Designing a minibinder against a Thermoprotei protein

The target is a zinc/iron-chelating domain-containing protein from Thermoprotei.

Target sequence: MLSILENNEFCKKCGRCCINTEMILTVEDIQRLASLGYRVEDYAEYRDGYLRLRNIDGHCIFYDPASGLCRVYKYRPIGCRLYPIVFYVDFEGVTVDEYCPQSHLITKEDLRKALKLRDRILRGLIKA

Starting binder sequence: GKKEAFEKLVKESKSMSFSPKTKYFINVFKNLDLNAFSKLILREILDVAFDVLMEDLEEEGISEKTKKFLKRFKKAMEELIESQ

Structure prediction before any mutation:
């Protein structure tokens, strides 16, 4: 399982991590969203050394502020599925982002699962 | 030209039987707006996507027909990107 909070009813309606997102995209994320018909140029931009989700009006382009829902929740980029677990900028370790209201639910086992994905994430990073 | 050569490969792909990962890879590039990113970024997207796909397919067992097609597809996209 890629995310402990996946399908959590609070998380589906929270949207806090969608506000001014800095989420980095991997090539696998791009391919997954392409399977749904999304073109990479419509939702991504190259920013601060990586390909990342775009914001519009202060929130992720997939976040709908009227409903409070993510249009692609079940197919979210891996960074969104792991959140509130986040990698340090050097990708050598993980931490928990306390900005998430449910950050206290993350266990040591969740952290170990996220670390197992490190190499998969690194091989898919787009860094021009 | 380069666009016609790439579009011919996209048409050819419709008659082939591909795994989901290969279909997703093709889907990224067949409708990609080549003006949306710099040549450097477009090339990086292509190179990383191809390398990840080939690594996965080699582990799963790739047919020679699929391998040859994917190499032609990557080269055609490379040439299209560079021709801008």
């Amino acid at each position: 399982m890629l995310s402990i909070l996946e399908n959590n009813e609070f998380c589906k309606k929270c949207g806090r991590c969608c506000i001014n997102t800095e989420m980095i995209l991997t090539v696998e994320d791009i391919q997954r969203l392409a399977s749904l018909g999304y073109r990479v140029e419509d939702y991504a931009e190259y920013r601060d050394g990586y390909l990342r989700l775009r914001n519009i009006d202060g929130h992720c382009i997939f976040y709908d502020p009227a409903s409070g829902l993510c249009r692609v929740y079940k197919y979210r980029p891996i960074g969104c599925r792991l959140y509130p677990i986040v990698f340090y900028v050097d990708f050598e370790g993980v931490t928990v982002d306390e900005y998430c209201p449910q950050s206290h639910l993350i266990t040591k086992e969740d952290l170990r699962k996220a670390l197992k994905l490190r190499d998969r994430i690194l091989r898919g990073l787009i860094k021009a | 030209g380069k666009k016609e050569a790439f579009e011919k490969l996209v048409k050819e792909s419709k008659s082939m039987s591909f795994s989901p990962k290969t279909k997703y890879f093709i889907n990224v590039f067949k409708n990609l707006d080549l003006n949306a990113f710099s040549k450097l970024i477009l090339r990086e997207i292509l190179d990383v996507a191809f390398d990840v796909l080939m690594e996965d397919l080699e582990e799963e067992g790739i047919s020679e027909k699929t391998k040859k097609f994917l190499k032609r597809f990557k080269k055609a996209m490379e040439e299209l990107i560079e021709s801008q």

All structures and binding effects described here are computed predictions, not measurements.

1. Variant F37Y/A49P/E55D is predicted to have much lower affinity than the starting design, which remains the parent sequence. In the parent, loop residue F37 rests against target V40, E41 and L51, while in helix 3, A49 meets target V27 and E55 forms a salt bridge with target R123. The variant cannot be placed reliably on the target. Proline lacks the backbone NH that a helix needs and is a plausible culprit, but its effect is not isolated.

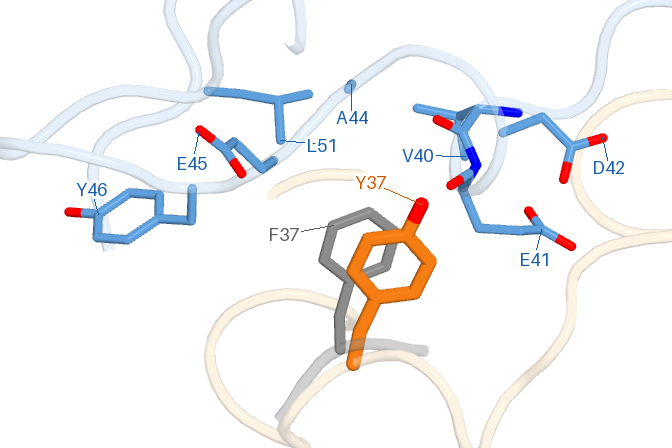
F37Y laid onto the parent's pose near target V40, E41 and L51, with the old side chain gray, the new one orange and target residues blue. These views use one predicted model apiece and draw its polar contacts as dashes; the description keeps to bonds found in a majority of the models.

2. With Y24F, F25V and A36H, the binder may well bind far less avidly, the prediction suggests. In the parent, Y24 of helix 2 lies against target Q31 and S35, F25 grazes that same glutamine, and loop residue A36 meets target E41. No dependable binding geometry emerges, so the lost hydroxyl, the shrunken hydrophobic side chain and the bulkier loop all remain possible causes.

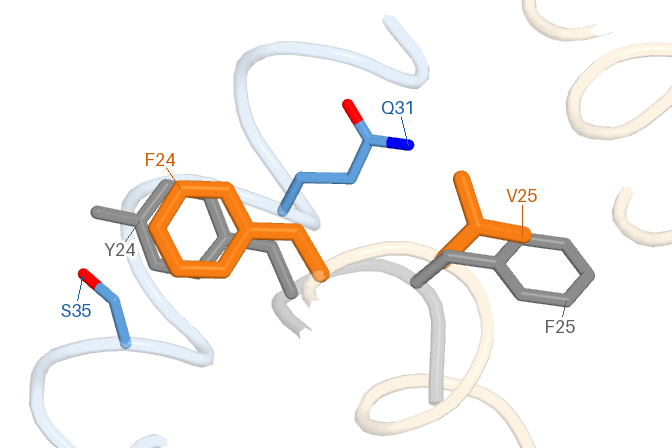
Y24F and F25V beside target Q31 and S35.

3. One would expect the L32N/F37S/I41A variant to bind much more weakly than the parent sequence. Binder L32 originally brushes target V40 and E41, F37 covers those residues and target L51, and I41 in helix 3 meets target Y46 and A128. Every edit removes nonpolar surface, which may explain why the variant finds no convincing placement.

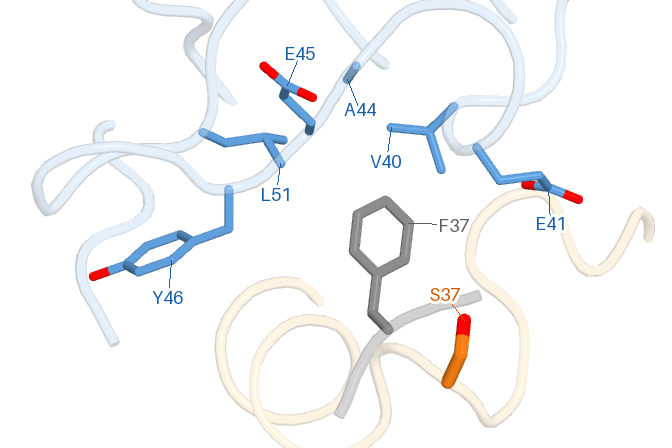
F37S laid onto the parent's pose, with target V40, E41, Y46 and L51.

4. If Y24Q and N31D are introduced, binding is predicted to improve, and both edits pass into the parent sequence. Binder Q24 keeps the tyrosine's contacts with target Q31 and S35, a polar patch that may suit a flexible amide. In the loop, N31 lay against target R39, whereas D31 only skims target R39 and E41. Attraction to the arginine is conceivable, but no salt bridge appears, and the contacts do not explain the gain.

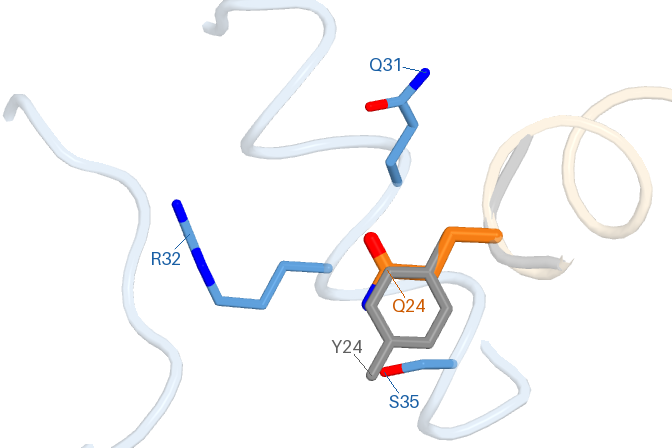
Y24Q beside target Q31, R32 and S35.

5. Carrying E44Q and V48K, the binder is predicted to bind much like the parent sequence, which is retained. In helix 3, Q44 keeps the glutamate's contact with target K127 but gives up target I126. K48 stays on target V27 and trades target G124 for I126, while binder V52 gains target E28. These exchanges may roughly cancel.

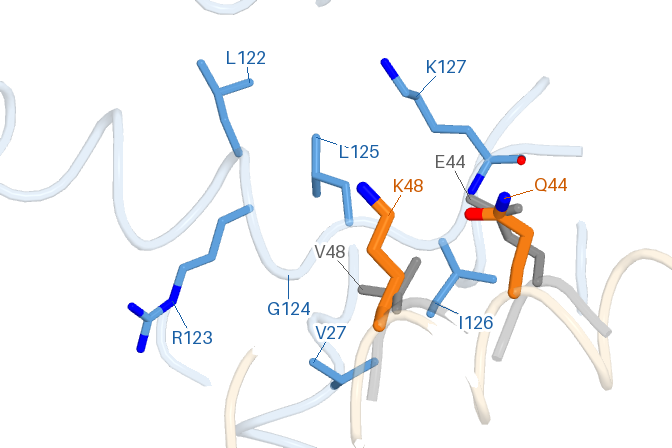
V48K and E44Q with target V27, G124, I126 and K127.

6. Variant L32Y/V48Y/A49I is computed to be strongly affinity-lowering and has no trustworthy bound arrangement. In the parent, binder V48 and A49 both sit against target V27, and L32 lies at the edge of target V40 and E41. Enlarging all three side chains may prevent a close approach.

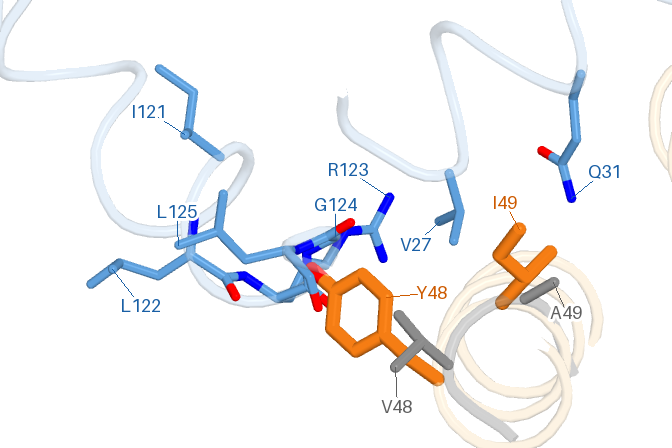
V48Y and A49I laid onto the parent's pose near target V27, Q31 and G124.

7. With L32Y and D33S, the binder may well be far less avid, by prediction. S33 preserves the aspartate's backbone hydrogen bond to target E41 and removes a like-charge pairing, while Y32 only grazes that glutamate. Elsewhere, binder N27 gains target A34 and Q24 loses target S35. These modest shifts hardly explain the loss, although the recurrence of L32Y casts suspicion on it.

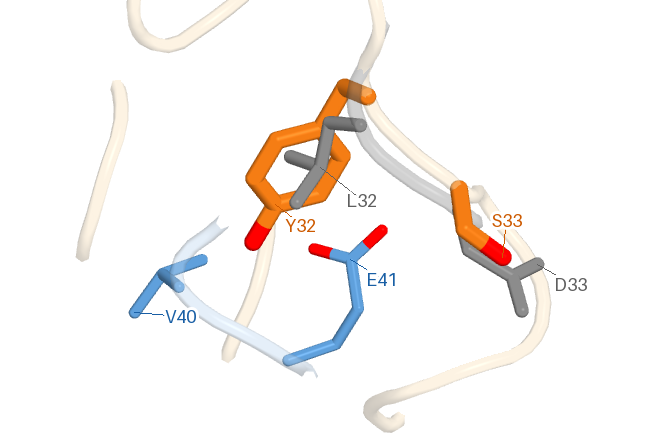
D33S and L32Y beside target V40 and E41.

8. One would expect the Q24M/V28Y variant to bind far more weakly than the parent sequence. M24 holds target Q31 but not S35. Y28, also in helix 2, adds target A34 to the valine's contacts with target I30 and Q31. Although binder D56 gains a salt bridge to target R120, binder K21 comes near that like charge, and both D33 and F37 let go of target E41, breaking the backbone hydrogen bond. The large ring may lever the loop away.

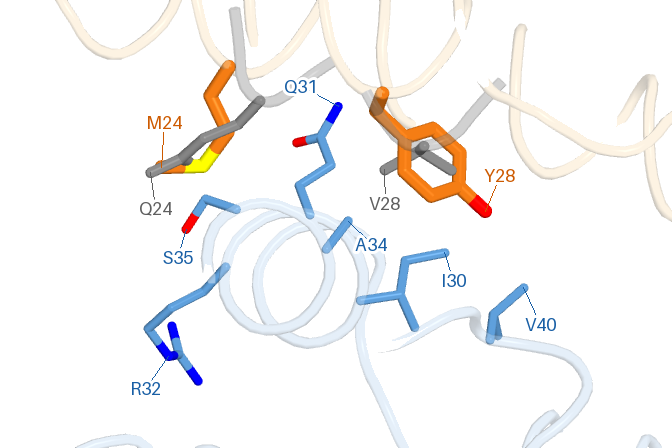
V28Y and Q24M with target I30, Q31, A34 and S35.

9. If Q24A and A49V are introduced, modelled binding weakens. A24 still touches target Q31 but no longer reaches S35. V49 adds target Q31 to the existing contact with target V27, and binder N27 gains target A34. The cost could lie in the shorter reach at position 24 or in crowding at position 49.

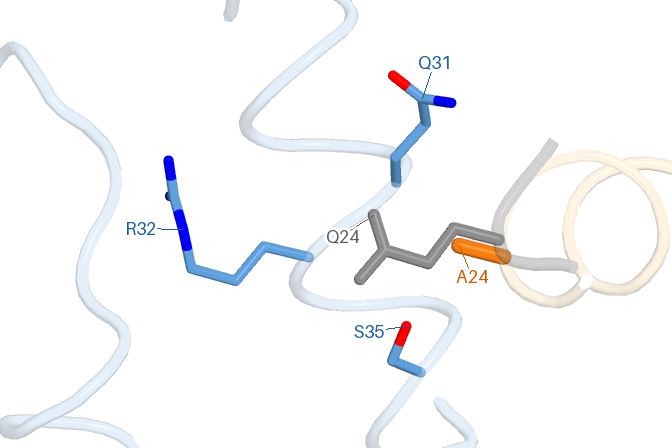
Q24A beside target Q31, R32 and S35.

10. Carrying V28I, L32N and I41M, the binder is predicted to bind far worse than the parent sequence. I28 and M41 keep their predecessors' partners, and N32 settles against target E41. Binder D31 gains a backbone hydrogen bond to target R39, while A49 leaves target V27. The contacts offer no clear explanation; side-chain shape or the loop's own stability may matter.

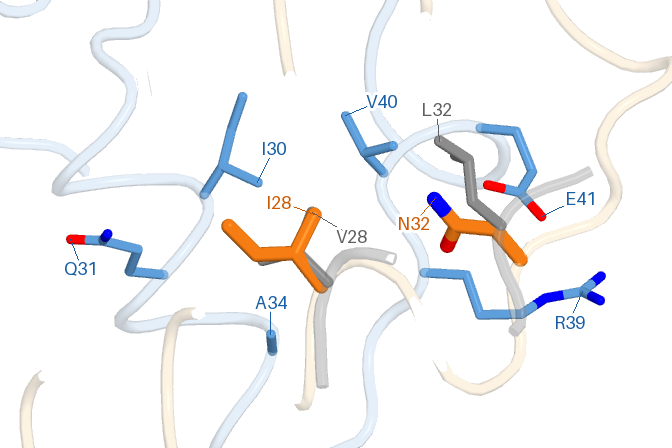
V28I and L32N with target I30, Q31, R39 and E41.

11. Variant L32W/D33K/I41L is predicted to be affinity-lowering. W32 rests on target V40, and L41 keeps target Y46 and A128. K33 retains the backbone hydrogen bond to target E41, but reversing the charge yields no salt bridge. Meanwhile binder F37 loses target L51 and Q24 loses target S35, suggesting that the edits unsettle other parts of the interface.

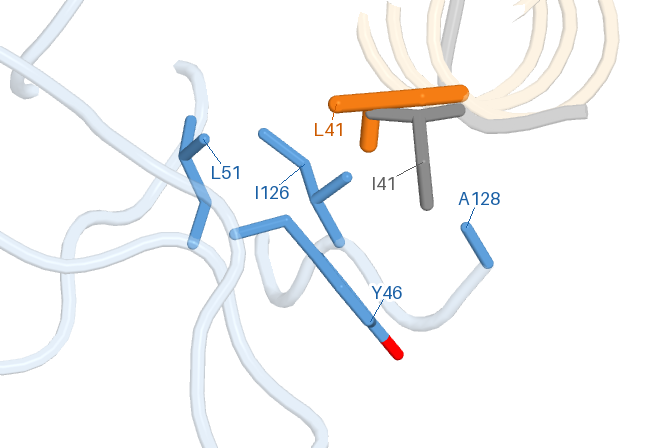
I41L among target Y46, L51, I126 and A128.

12. With I41D, E44R and E55D, the modelled binder may well hold the target far less avidly. D41 keeps target Y46 but loses A128, and R44 moves from target I126 and K127 to A128. The shorter D55 no longer forms a salt bridge with target R123. Both that loss and the placing of a charge at a nonpolar contact are plausible penalties.

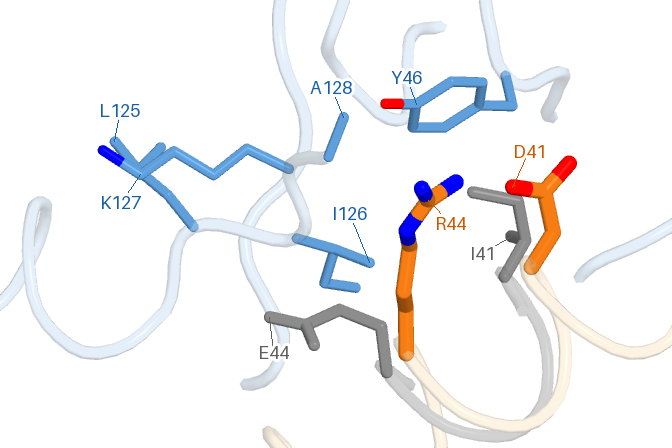
E44R and I41D with target Y46, I126, K127 and A128.

13. One would expect the D31N/V48K/A49S variant to bind about as tightly as the parent sequence, which stays unchanged. K48 exchanges the valine's contacts with target V27 and G124 for a hydrogen bond to the backbone of target L125. S49 remains on target V27, and N31 is as peripheral as D31. Unless another edit compensates, the charge at binder position 31 seems to matter little.

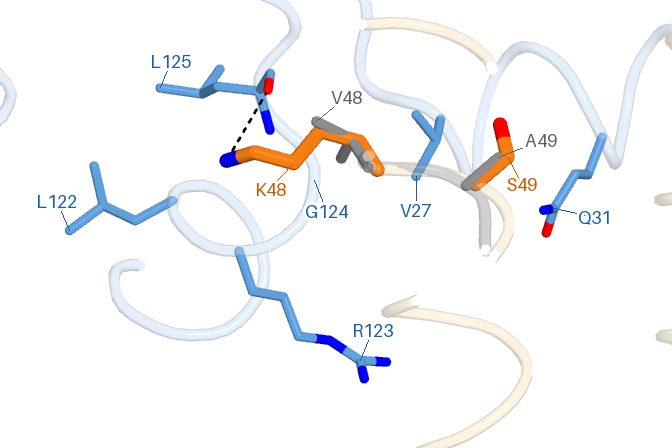
V48K and A49S with target V27, G124 and L125.

14. If F25N, E44Q and A49Q are introduced, binding is expected to weaken sharply. Q49 keeps target V27 and adds a hydrogen bond to target Q31, Q44 again loses target I126, and N25, like F25, scarcely reaches target Q31. Since E44Q is tolerated alongside V48K in round 5, suspicion falls on bulk at position 49 or on the loss of a phenylalanine that may support the binder's fold.

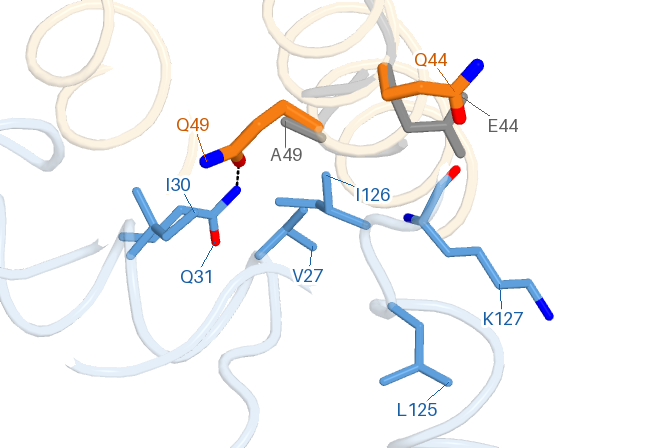
A49Q and E44Q with target V27, Q31, I126 and K127.

15. Carrying Q24S, L32N and V48L, the binder is computed to bind worse than the parent sequence. S24 loses target S35, N32 moves onto target E41, and L48 keeps target V27 while swapping G124 for I126. Binder A49 and V52 both lift off target V27. As in round 9, a short residue at position 24 accompanies a decline, though it is again not the only edit.

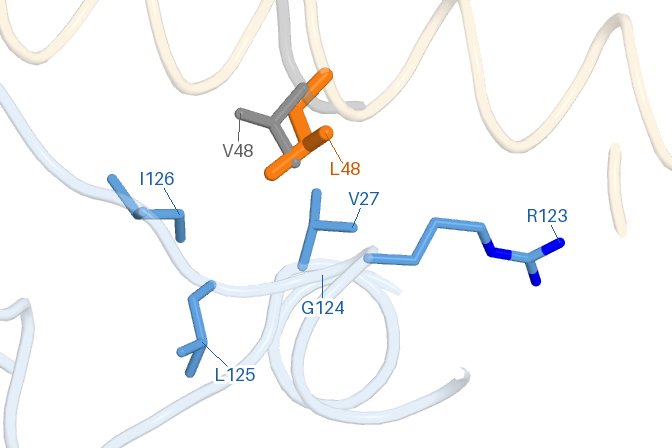
V48L with target V27, G124 and I126.

16. Variant N27D/V48K/V52L is predicted to be affinity-enhancing and becomes the parent sequence. In helix 2, D27 rests on target A34, which N27 only brushed. K48 both touches target V27 and hydrogen-bonds to the backbone of target L125. L52 leaves target V27 to lie against R120 and R123, and binder D56 switches its salt bridge from target R123 to R120. Binder I45 gains target I30, while L40 and A49 loosen from target A128 and V27, respectively. V48K brings no net gain in rounds 5 and 13, so the benefit probably depends on its new companions.

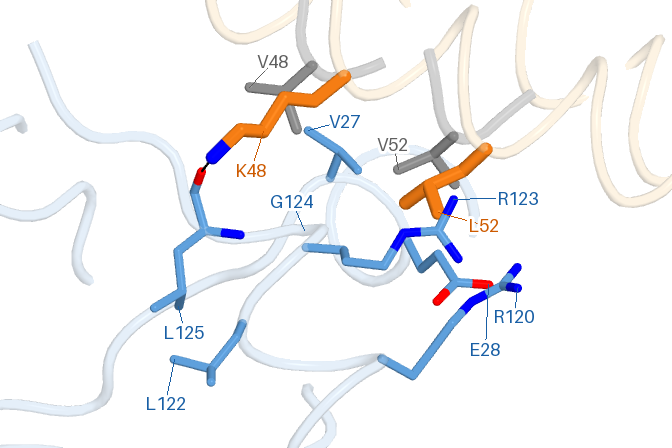
V48K and V52L with target V27, R120, R123 and L125.

17. With L32D, A49L and L52H, the binder may well bind far less avidly than the new parent, according to the prediction. D32 makes no lasting target contact, and L49 presses on target V27 and I30. H52 abandons the arginines for target V27 and E28 and a hydrogen bond to target Q31. Binder D27, V28 and D33 each lose contacts, suggesting a shift that displaces helix 2 and the loop.

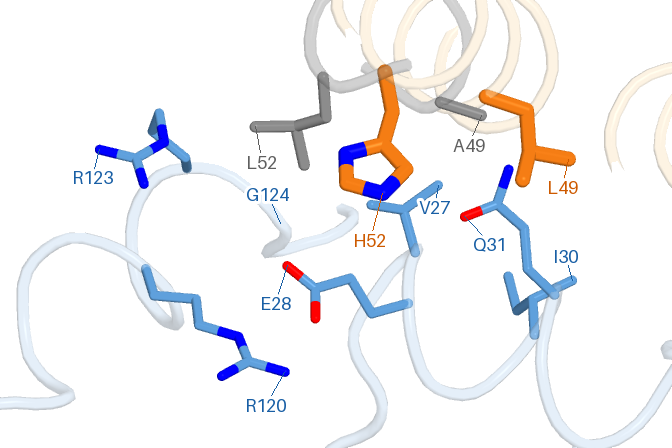
L52H and A49L with target V27, E28, Q31, R120 and R123.

18. One would expect the V28K/L32R/D56Q variant to bind much more weakly than the parent sequence. R32 gains a salt bridge to target E41, but K28 only skims target I30 and Q31, where valine sat closely. Q56 trades the salt bridge with target R120 for a hydrogen bond to target Q31. Binder Q24 and D27 also lose contacts, so a poorly seated helix 2 may outweigh the new ion pair.

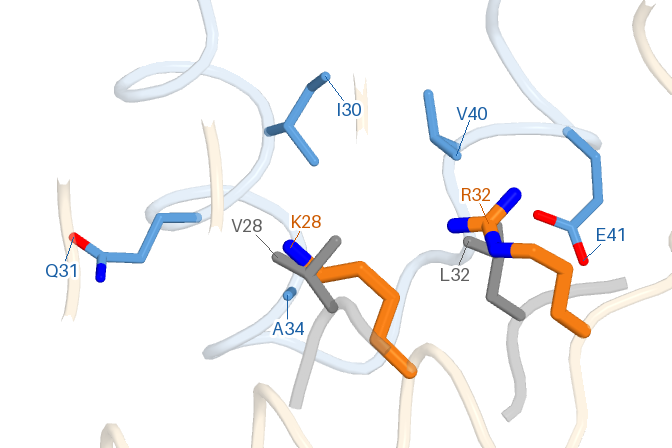
V28K and L32R with target I30, Q31, A34 and E41.

19. If I45M, K48P and L52H are introduced, predicted binding falls steeply, and the parent sequence is kept. M45 adds target V40 and L51 to the isoleucine's partners, target I30 and I126. H52 hydrogen-bonds to target R123 but loses R120. P48 forfeits the hydrogen bond to target L125 and may distort helix 3, as is suspected of proline in round 1.

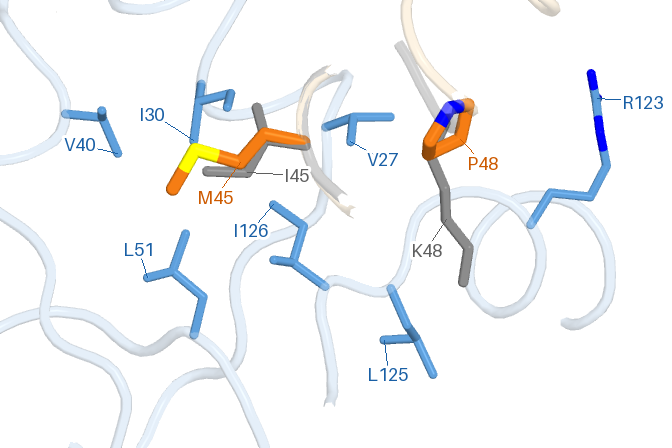
I45M and K48P with target V27, I30, V40, L51, L125 and I126.

The best design overall comes from round 16. It carries Y24Q, N27D, N31D, V48K and V52L, has a confidently modelled interface, and is predicted to bind far better than the starting design.

Final binder sequence: GKKEAFEKLVKESKSMSFSPKTKQFIDVFKDLDLNAFSKLILREILDKAFDLLMEDLEEEGISEKTKKFLKRFKKAMEELIESQ

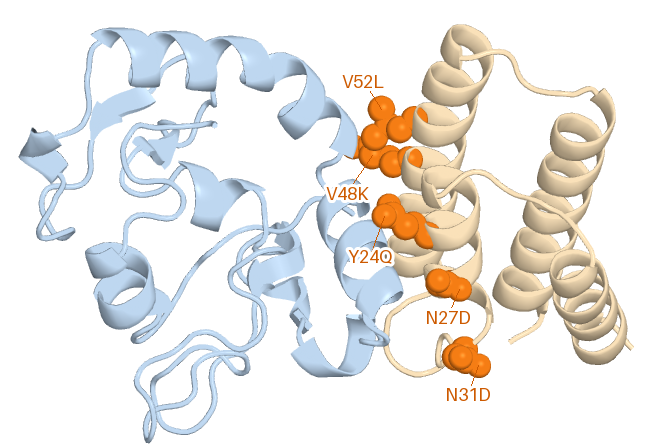
The final complex, with the target pale blue, the binder pale orange and side chains that differ from the start as orange spheres.

For this target, the predictions favor a nonpolar center with polar edges. In the binder, the center comprises a compact V28 against target I30 and Q31, an aromatic F37 against target V40, E41 and L51, and isoleucines at 41 and 45, the first against target Y46 and A128 and the second against target I30 and I126. Around it, binder Q24 spans target Q31 and S35, D27 meets target A34, and D33 makes a backbone hydrogen bond to target E41. Along helix 3, the favored combination is a lysine at 48 reaching the backbone of target L125, a leucine at 52 against target R120 and R123, and acids at 55 and 56 pairing with those arginines.

Because the edits come in groups, these preferences are inferences. With that caution, the predictions favor keeping binder position 49 small and retaining L32, whose replacements all occur in poorer variants despite its slight contact with the target. They disfavor proline in helix 3, bulk or charge at position 28, a small or charged residue at 41, and new polar contacts gained at the expense of the existing fit.